Nanobody substitutions against a DUF4352 domain-containing protein

The target was a DUF4352 domain-containing protein from Microbacteriaceae.

Target sequence: MVEATWGQVADLGNGVQATIADSKRLEVKAETPGETSGPAVALTVELTNKSQGSIDVGSPIVTLTDQAGVLGQPTTSSPFKPFTGSVAPGKSAAAVLVFLVPRSDAGPFKLSVTYAAGQPTALFSGTI

Starting nanobody, numbered sequentially along the chain: QVQLAESGGGLVQPGGSLRLSCSASGGWDDIYKMGWYRQAPGKQRELVASIYIRIEGTTNYADSVKGRFTISRDNVEKRVYLEMNNLKPEDTAVYYCNARLFGTEYWGQGTQVTVSS

Nothing here rests on binding measurements; all structures and outcomes were computed.

The first variant combined Y32R in CDR1 with T58I in CDR2 and was predicted to bind more weakly than the starting design. Binder Tyr32 had rested against target Ala21 and Asp22, and binder Thr58 against target Gly7. The variant could not be placed reliably on the target, so its contacts were unknown, and neither substitution could be blamed individually.

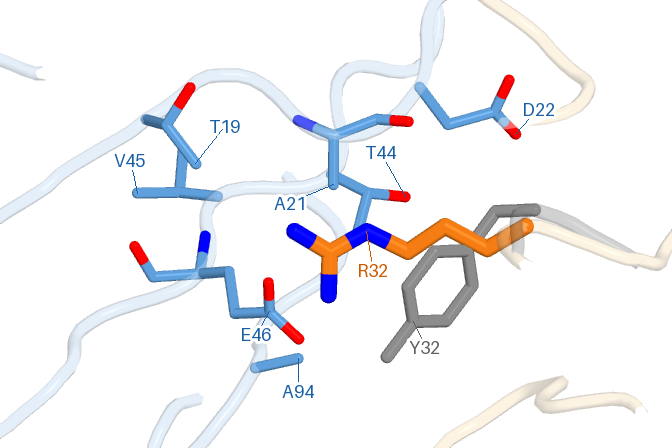
Y32R, overlaid on the earlier pose, with the old side chain in gray, the new one in orange and target Thr19, Ala21, Asp22, Thr44, Val45, Glu46 and Ala94 in blue. The close-ups each come from a single predicted structure, whose polar contacts are dashed; only those that persist from model to model count as bonds in the text.

Y52R with I55K, both in CDR2, was disfavored by the calculation. Binder Tyr52 had touched target Ala21 and hydrogen-bonded to Glu46, while binder Ile55 had lain against target Trp6, Gly7, Ala21 and Asp22. No dependable pose emerged. Despite the acidic residues nearby, flexible, positively charged side chains may have been poor covers for this partly nonpolar patch.

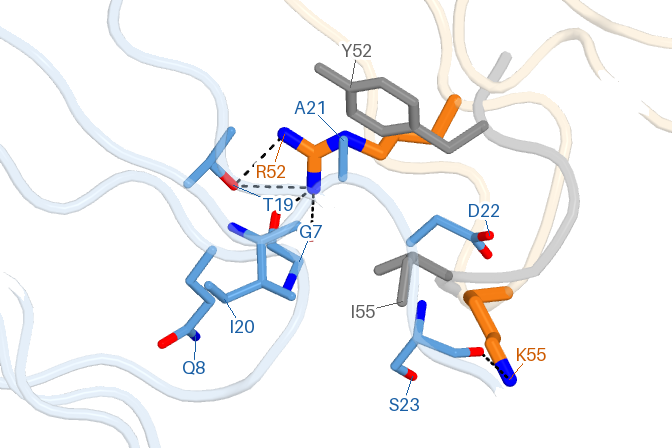
Y52R and I55K beside target Gly7, Gln8 and Thr19 through Ser23.

Y32R alone was predicted to bind worse than the start, again with an uncertain binding position. Arginine was thus unfavorable even without T58I, perhaps because it could not reproduce the flat ring surface that tyrosine presented to target Ala21 and Asp22.

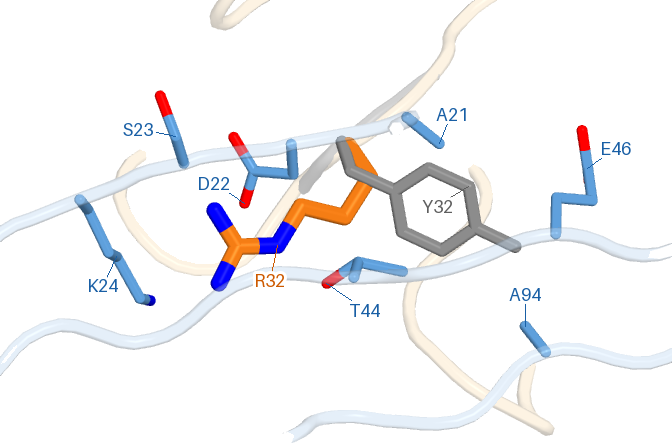
Y32R, overlaid on the earlier pose, near target Ala21 through Lys24, Thr44, Glu46 and Ala94.

With D29S in CDR1 and Y52N in CDR2, predicted binding was weaker. Binder Asp29 had only grazed target Lys24, whereas binder Tyr52 had engaged target Ala21 and Glu46. Asparagine may have been too short to take over those contacts, but the pose was unresolved and the two effects could not be separated.

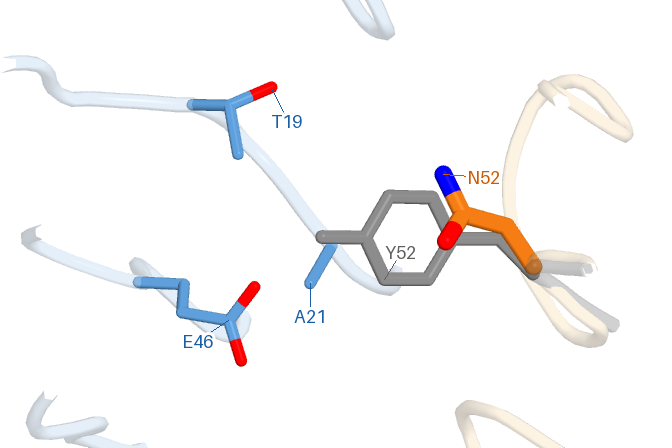
Y52N, overlaid on the earlier pose, with target Thr19, Ala21 and Glu46.

The G103D variant, altered in CDR3, was predicted to bind more tightly and became the running best. Neither glycine nor aspartate held a consistent target contact here, so direct contacts did not explain the gain. Elsewhere, binder Thr58 gained a hydrogen bond between its backbone and that of target Gly7, and binder Arg100 gained one to the backbone of target Ser92. Replacing a flexible glycine may have changed how the loop and the whole nanobody sat. Asp103 was carried forward.

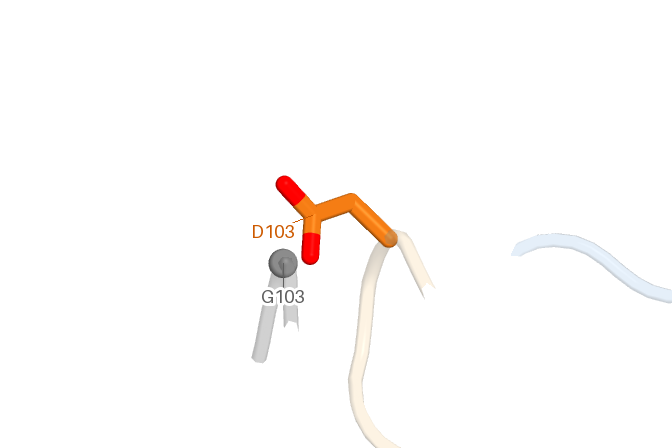
G103D, with no target residue near enough to be drawn.

On this background, K33T in CDR1 was predicted to be very harmful. Binder Lys33 had formed a salt bridge with target Glu46, and the variant had no well-defined pose. Threonine is short and neutral, so losing that charge pair was the likely cause.

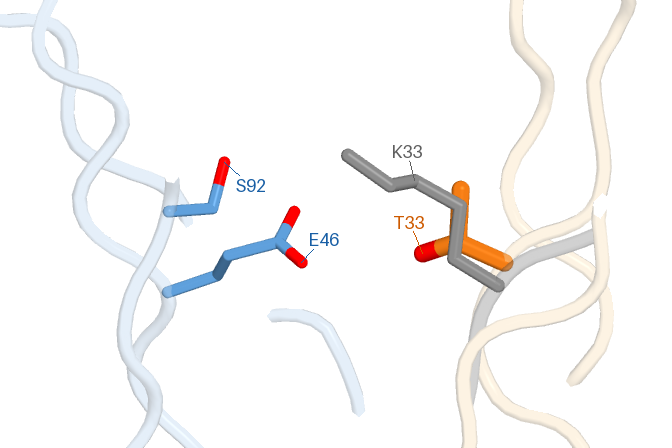
K33T with target Glu46 and Ser92.

The pair Y32K and I55L was strongly disfavored by the calculation. In the running best, binder Tyr32 lay against target Ala21, Glu46 and Ala94 and hydrogen-bonded to Glu46, while binder Ile55 touched target Trp6 and Ala21. The new contacts could not be established. Lysine, like arginine earlier, traded a ring for a flexible charged chain, although the different branching of leucine might also have mattered.

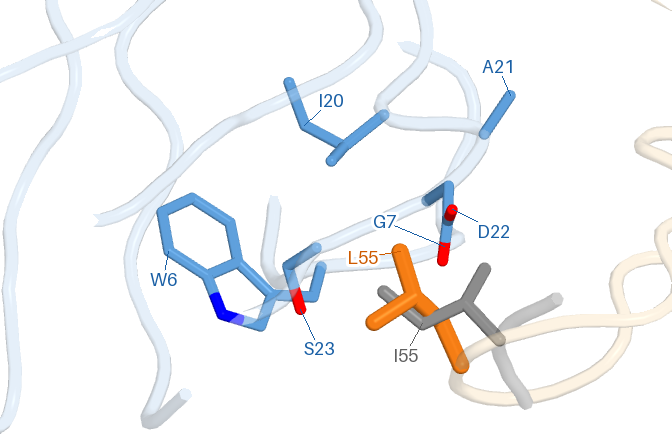
I55L beside target Trp6, Gly7 and Ile20 through Ser23.

The Y52H variant was predicted to bind more weakly than the running best. Binder Tyr52 had rested on target Thr19 and Ala21 while hydrogen-bonding to Glu46, and no trustworthy pose was found with histidine. Histidine is aromatic and can donate a hydrogen bond, but its shorter reach may have kept it from serving both roles well.

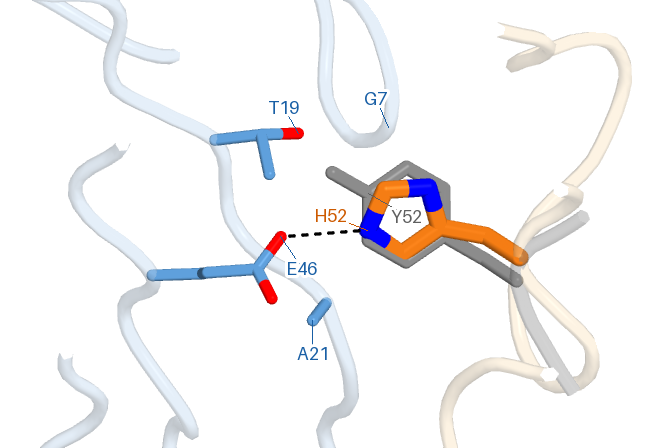
Y52H with target Gly7, Thr19, Ala21 and Glu46.

Y52D made predicted binding much weaker and left the nanobody's placement uncertain. Aspartate removed the ring that had covered target Thr19 and Ala21. It also replaced a hydrogen-bond donor with a negative charge, which would probably repel target Glu46.

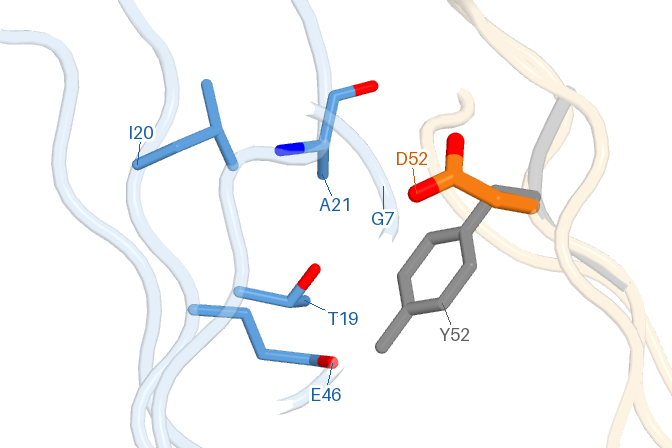
Y52D, overlaid on the earlier pose, near target Gly7, Thr19, Ile20, Ala21 and Glu46.

Y32R together with T58V was predicted to bind far worse. Besides the contacts of binder Tyr32 around target Glu46, the running best had binder Thr58 touching target Val9 and hydrogen-bonding to the Gly7 backbone through both its own backbone and its side chain. Valine has threonine's shape but lacks the hydroxyl. That loss may have added to the cost of arginine, but with no settled pose and no separate T58V variant, its share was unknown.

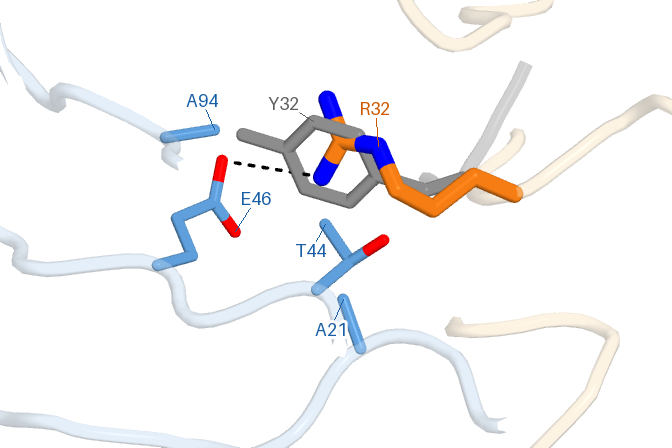
Y32R with target Ala21, Thr44, Glu46 and Ala94.

Combining K33L and I55V was predicted to be very harmful, and no reliable complex was obtained. Leucine, like threonine, could not supply the salt bridge to target Glu46, which was consistent with a need for positive charge at binder position 33. Valine also offered less surface than isoleucine to target Trp6 and Ala21, so both substitutions may have contributed.

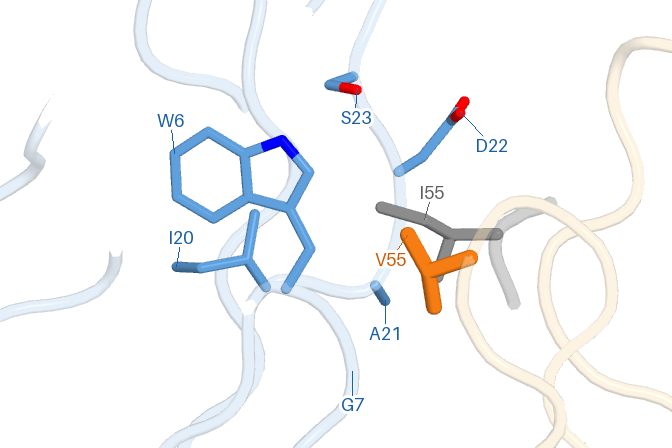
I55V beside target Trp6, Gly7 and Ile20 through Ser23.

Y32F was predicted to be harmless, leaving binding about the same, and the running best kept its tyrosine. Binder Phe32 still lay against target Ala21, Glu46 and Ala94 but lacked the hydrogen bond to Glu46, and binder Phe102 picked up a contact with target Ala95. Set beside the arginine result, this suggested that the ring mattered at position 32 and the hydroxyl was dispensable.

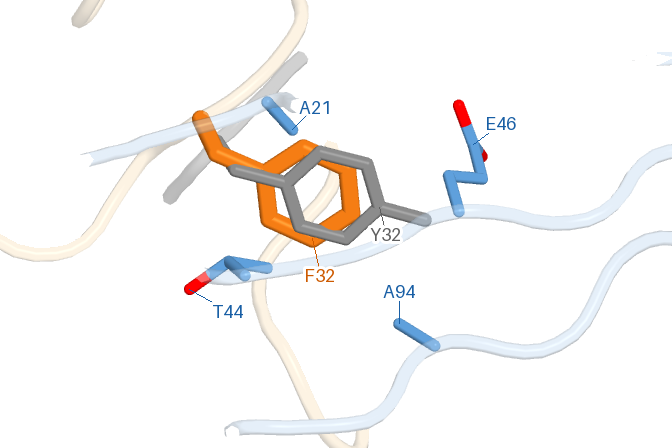
Y32F with target Ala21, Thr44, Glu46 and Ala94.

With Y52F, predicted binding was much weaker. The substitution removed only the hydroxyl that had bonded to target Glu46, yet the nanobody no longer had a clear pose. That bond therefore appeared far more important at binder position 52 than at 32. This reading also fitted the milder penalty for histidine, which retains a donor.

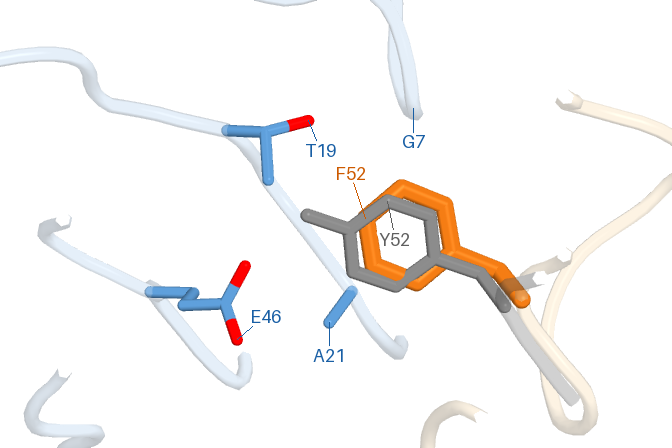
Y52F with target Gly7, Thr19, Ala21 and Glu46.

The variant carrying D30W and Y32W in CDR1 was predicted to bind much more tightly and became the running best. Binder Asp30, paired with target Lys24 at the start, had no lasting contact in the G103D design, whereas Trp30 lay against target Lys24, Leu26, Ala42 and Pro79. Binder Trp32 lost the hydrogen bond to target Glu46 but kept the packing on Ala21, Glu46 and Ala94 and extended it to Asp22 and Thr44. The large rings probably buried more surface, although neither could be credited alone.

Nearby, the backbone of binder Asp29 gained a hydrogen bond to target Lys24. Binder Arg54 exchanged packing on target Asp22 for a salt bridge with it, while coming close to the similarly charged Lys24, and binder Arg100 lost its bond to target Ser92. Both tryptophans were carried forward.

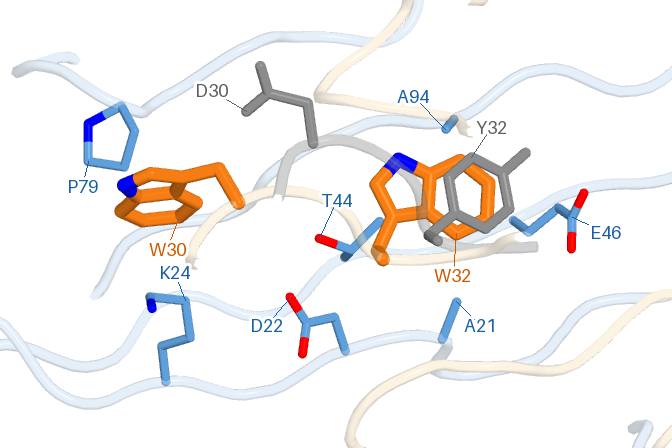
D30W and Y32W among target Ala21, Asp22, Lys24, Thr44, Glu46, Pro79 and Ala94.

Y52F with T58I was predicted to bind far worse than the new running best. Binder Phe52 stayed against target Ala21 but lost both the Thr19 contact and the hydrogen bond to Glu46. Binder Ile58 rested on target Gly7, which threonine had only brushed, and binder Asp103 lost a contact it had by then made with target Lys81. The result agreed with that of Y52F alone, though a contribution from T58I could not be excluded.

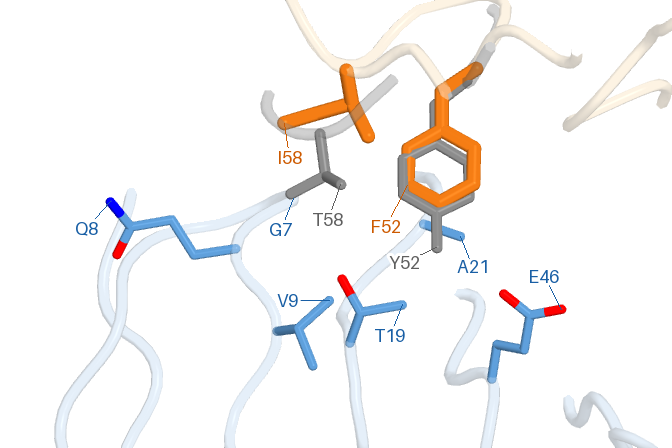
Y52F and T58I with target Gly7, Gln8, Val9, Thr19, Ala21 and Glu46.

G57D in CDR2 was disfavored by the calculation. Binder Gly57 had made only a glancing contact with target Gly7, and Asp57 made none that persisted. So small a difference did not explain the outcome; the loop may have needed the backbone freedom of glycine.

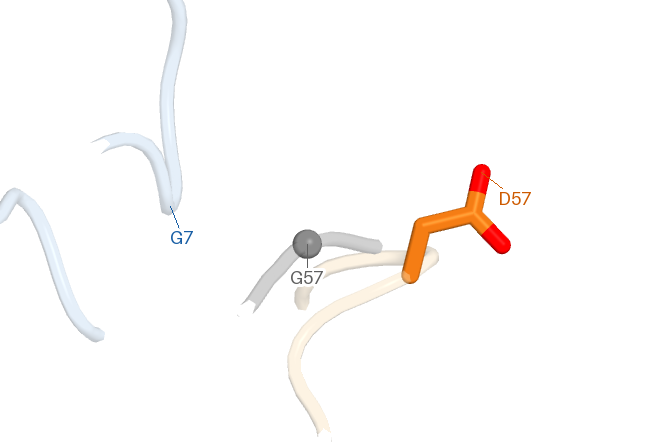
G57D beside target Gly7.

W32Y combined with I55F was predicted to bind better and became the running best. Restored binder Tyr32 gave up the contact with target Asp22, kept Ala21, Thr44, Glu46 and Ala94, and regained its hydrogen bond to Glu46. Binder Phe55 retained isoleucine's contacts with target Trp6, Ala21 and Asp22 and also reached Gly7 and Ser23. Elsewhere, binder Tyr52 gained packing against target Glu46, and binder Arg54 against target Ala21 and Asp22, while binder Trp30 lost touch with target Ala42. The broader ring at 55, the recovered bond or both may have helped. Tryptophan at 32 was evidently not required in this combination.

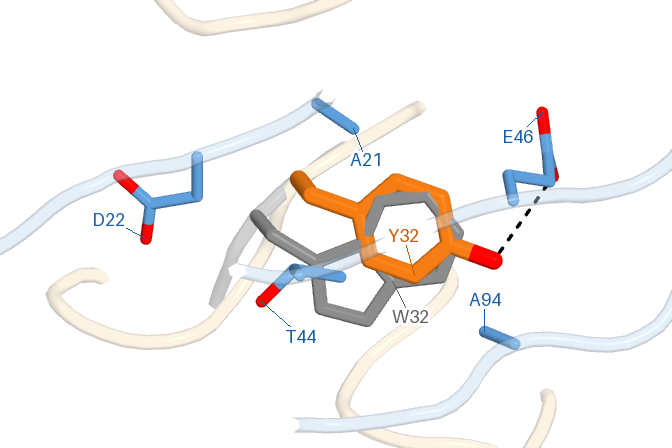
W32Y with target Ala21, Asp22, Thr44, Glu46 and Ala94.

This last variant was the best overall. It differed from the start by D30W, I55F and G103D, had a confidently modelled interface and was predicted to bind much more tightly than the starting nanobody.

Final sequence: QVQLAESGGGLVQPGGSLRLSCSASGGWDWIYKMGWYRQAPGKQRELVASIYIRFEGTTNYADSVKGRFTISRDNVEKRVYLEMNNLKPEDTAVYYCNARLFDTEYWGQGTQVTVSS

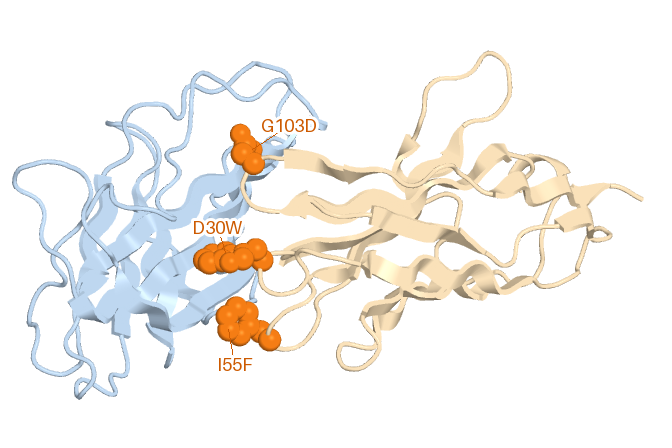
The whole final complex, with the target in pale blue, the binder in pale orange and the side chains that differ from the start as orange spheres.

Overall, the predictions favored a binder that met target Glu46 with a positive charge, from Lys33, and a hydroxyl-bearing ring, from Tyr52. Around these they favored aromatic packing. Binder position 32 accommodated tyrosine, phenylalanine or tryptophan over target Ala21 and Ala94. The best design also placed Trp30 against target Lys24, Leu26 and Pro79, and Phe55 against target Trp6, Gly7 and Ala21 through Ser23, although each arrived alongside another substitution. Aspartate was favored over glycine at binder position 103, where it ultimately touched target Lys81 and hydrogen-bonded to the Ala94 backbone. Supporting contacts joined binder Asp29, Arg54, Thr58 and Phe102 to target Lys24, Asp22, Gly7 and Val96, respectively. The calculation disfavored every variant that removed Lys33, replaced Tyr52 (even with phenylalanine) or put a flexible positive side chain at position 32, as well as aspartate in place of Gly57.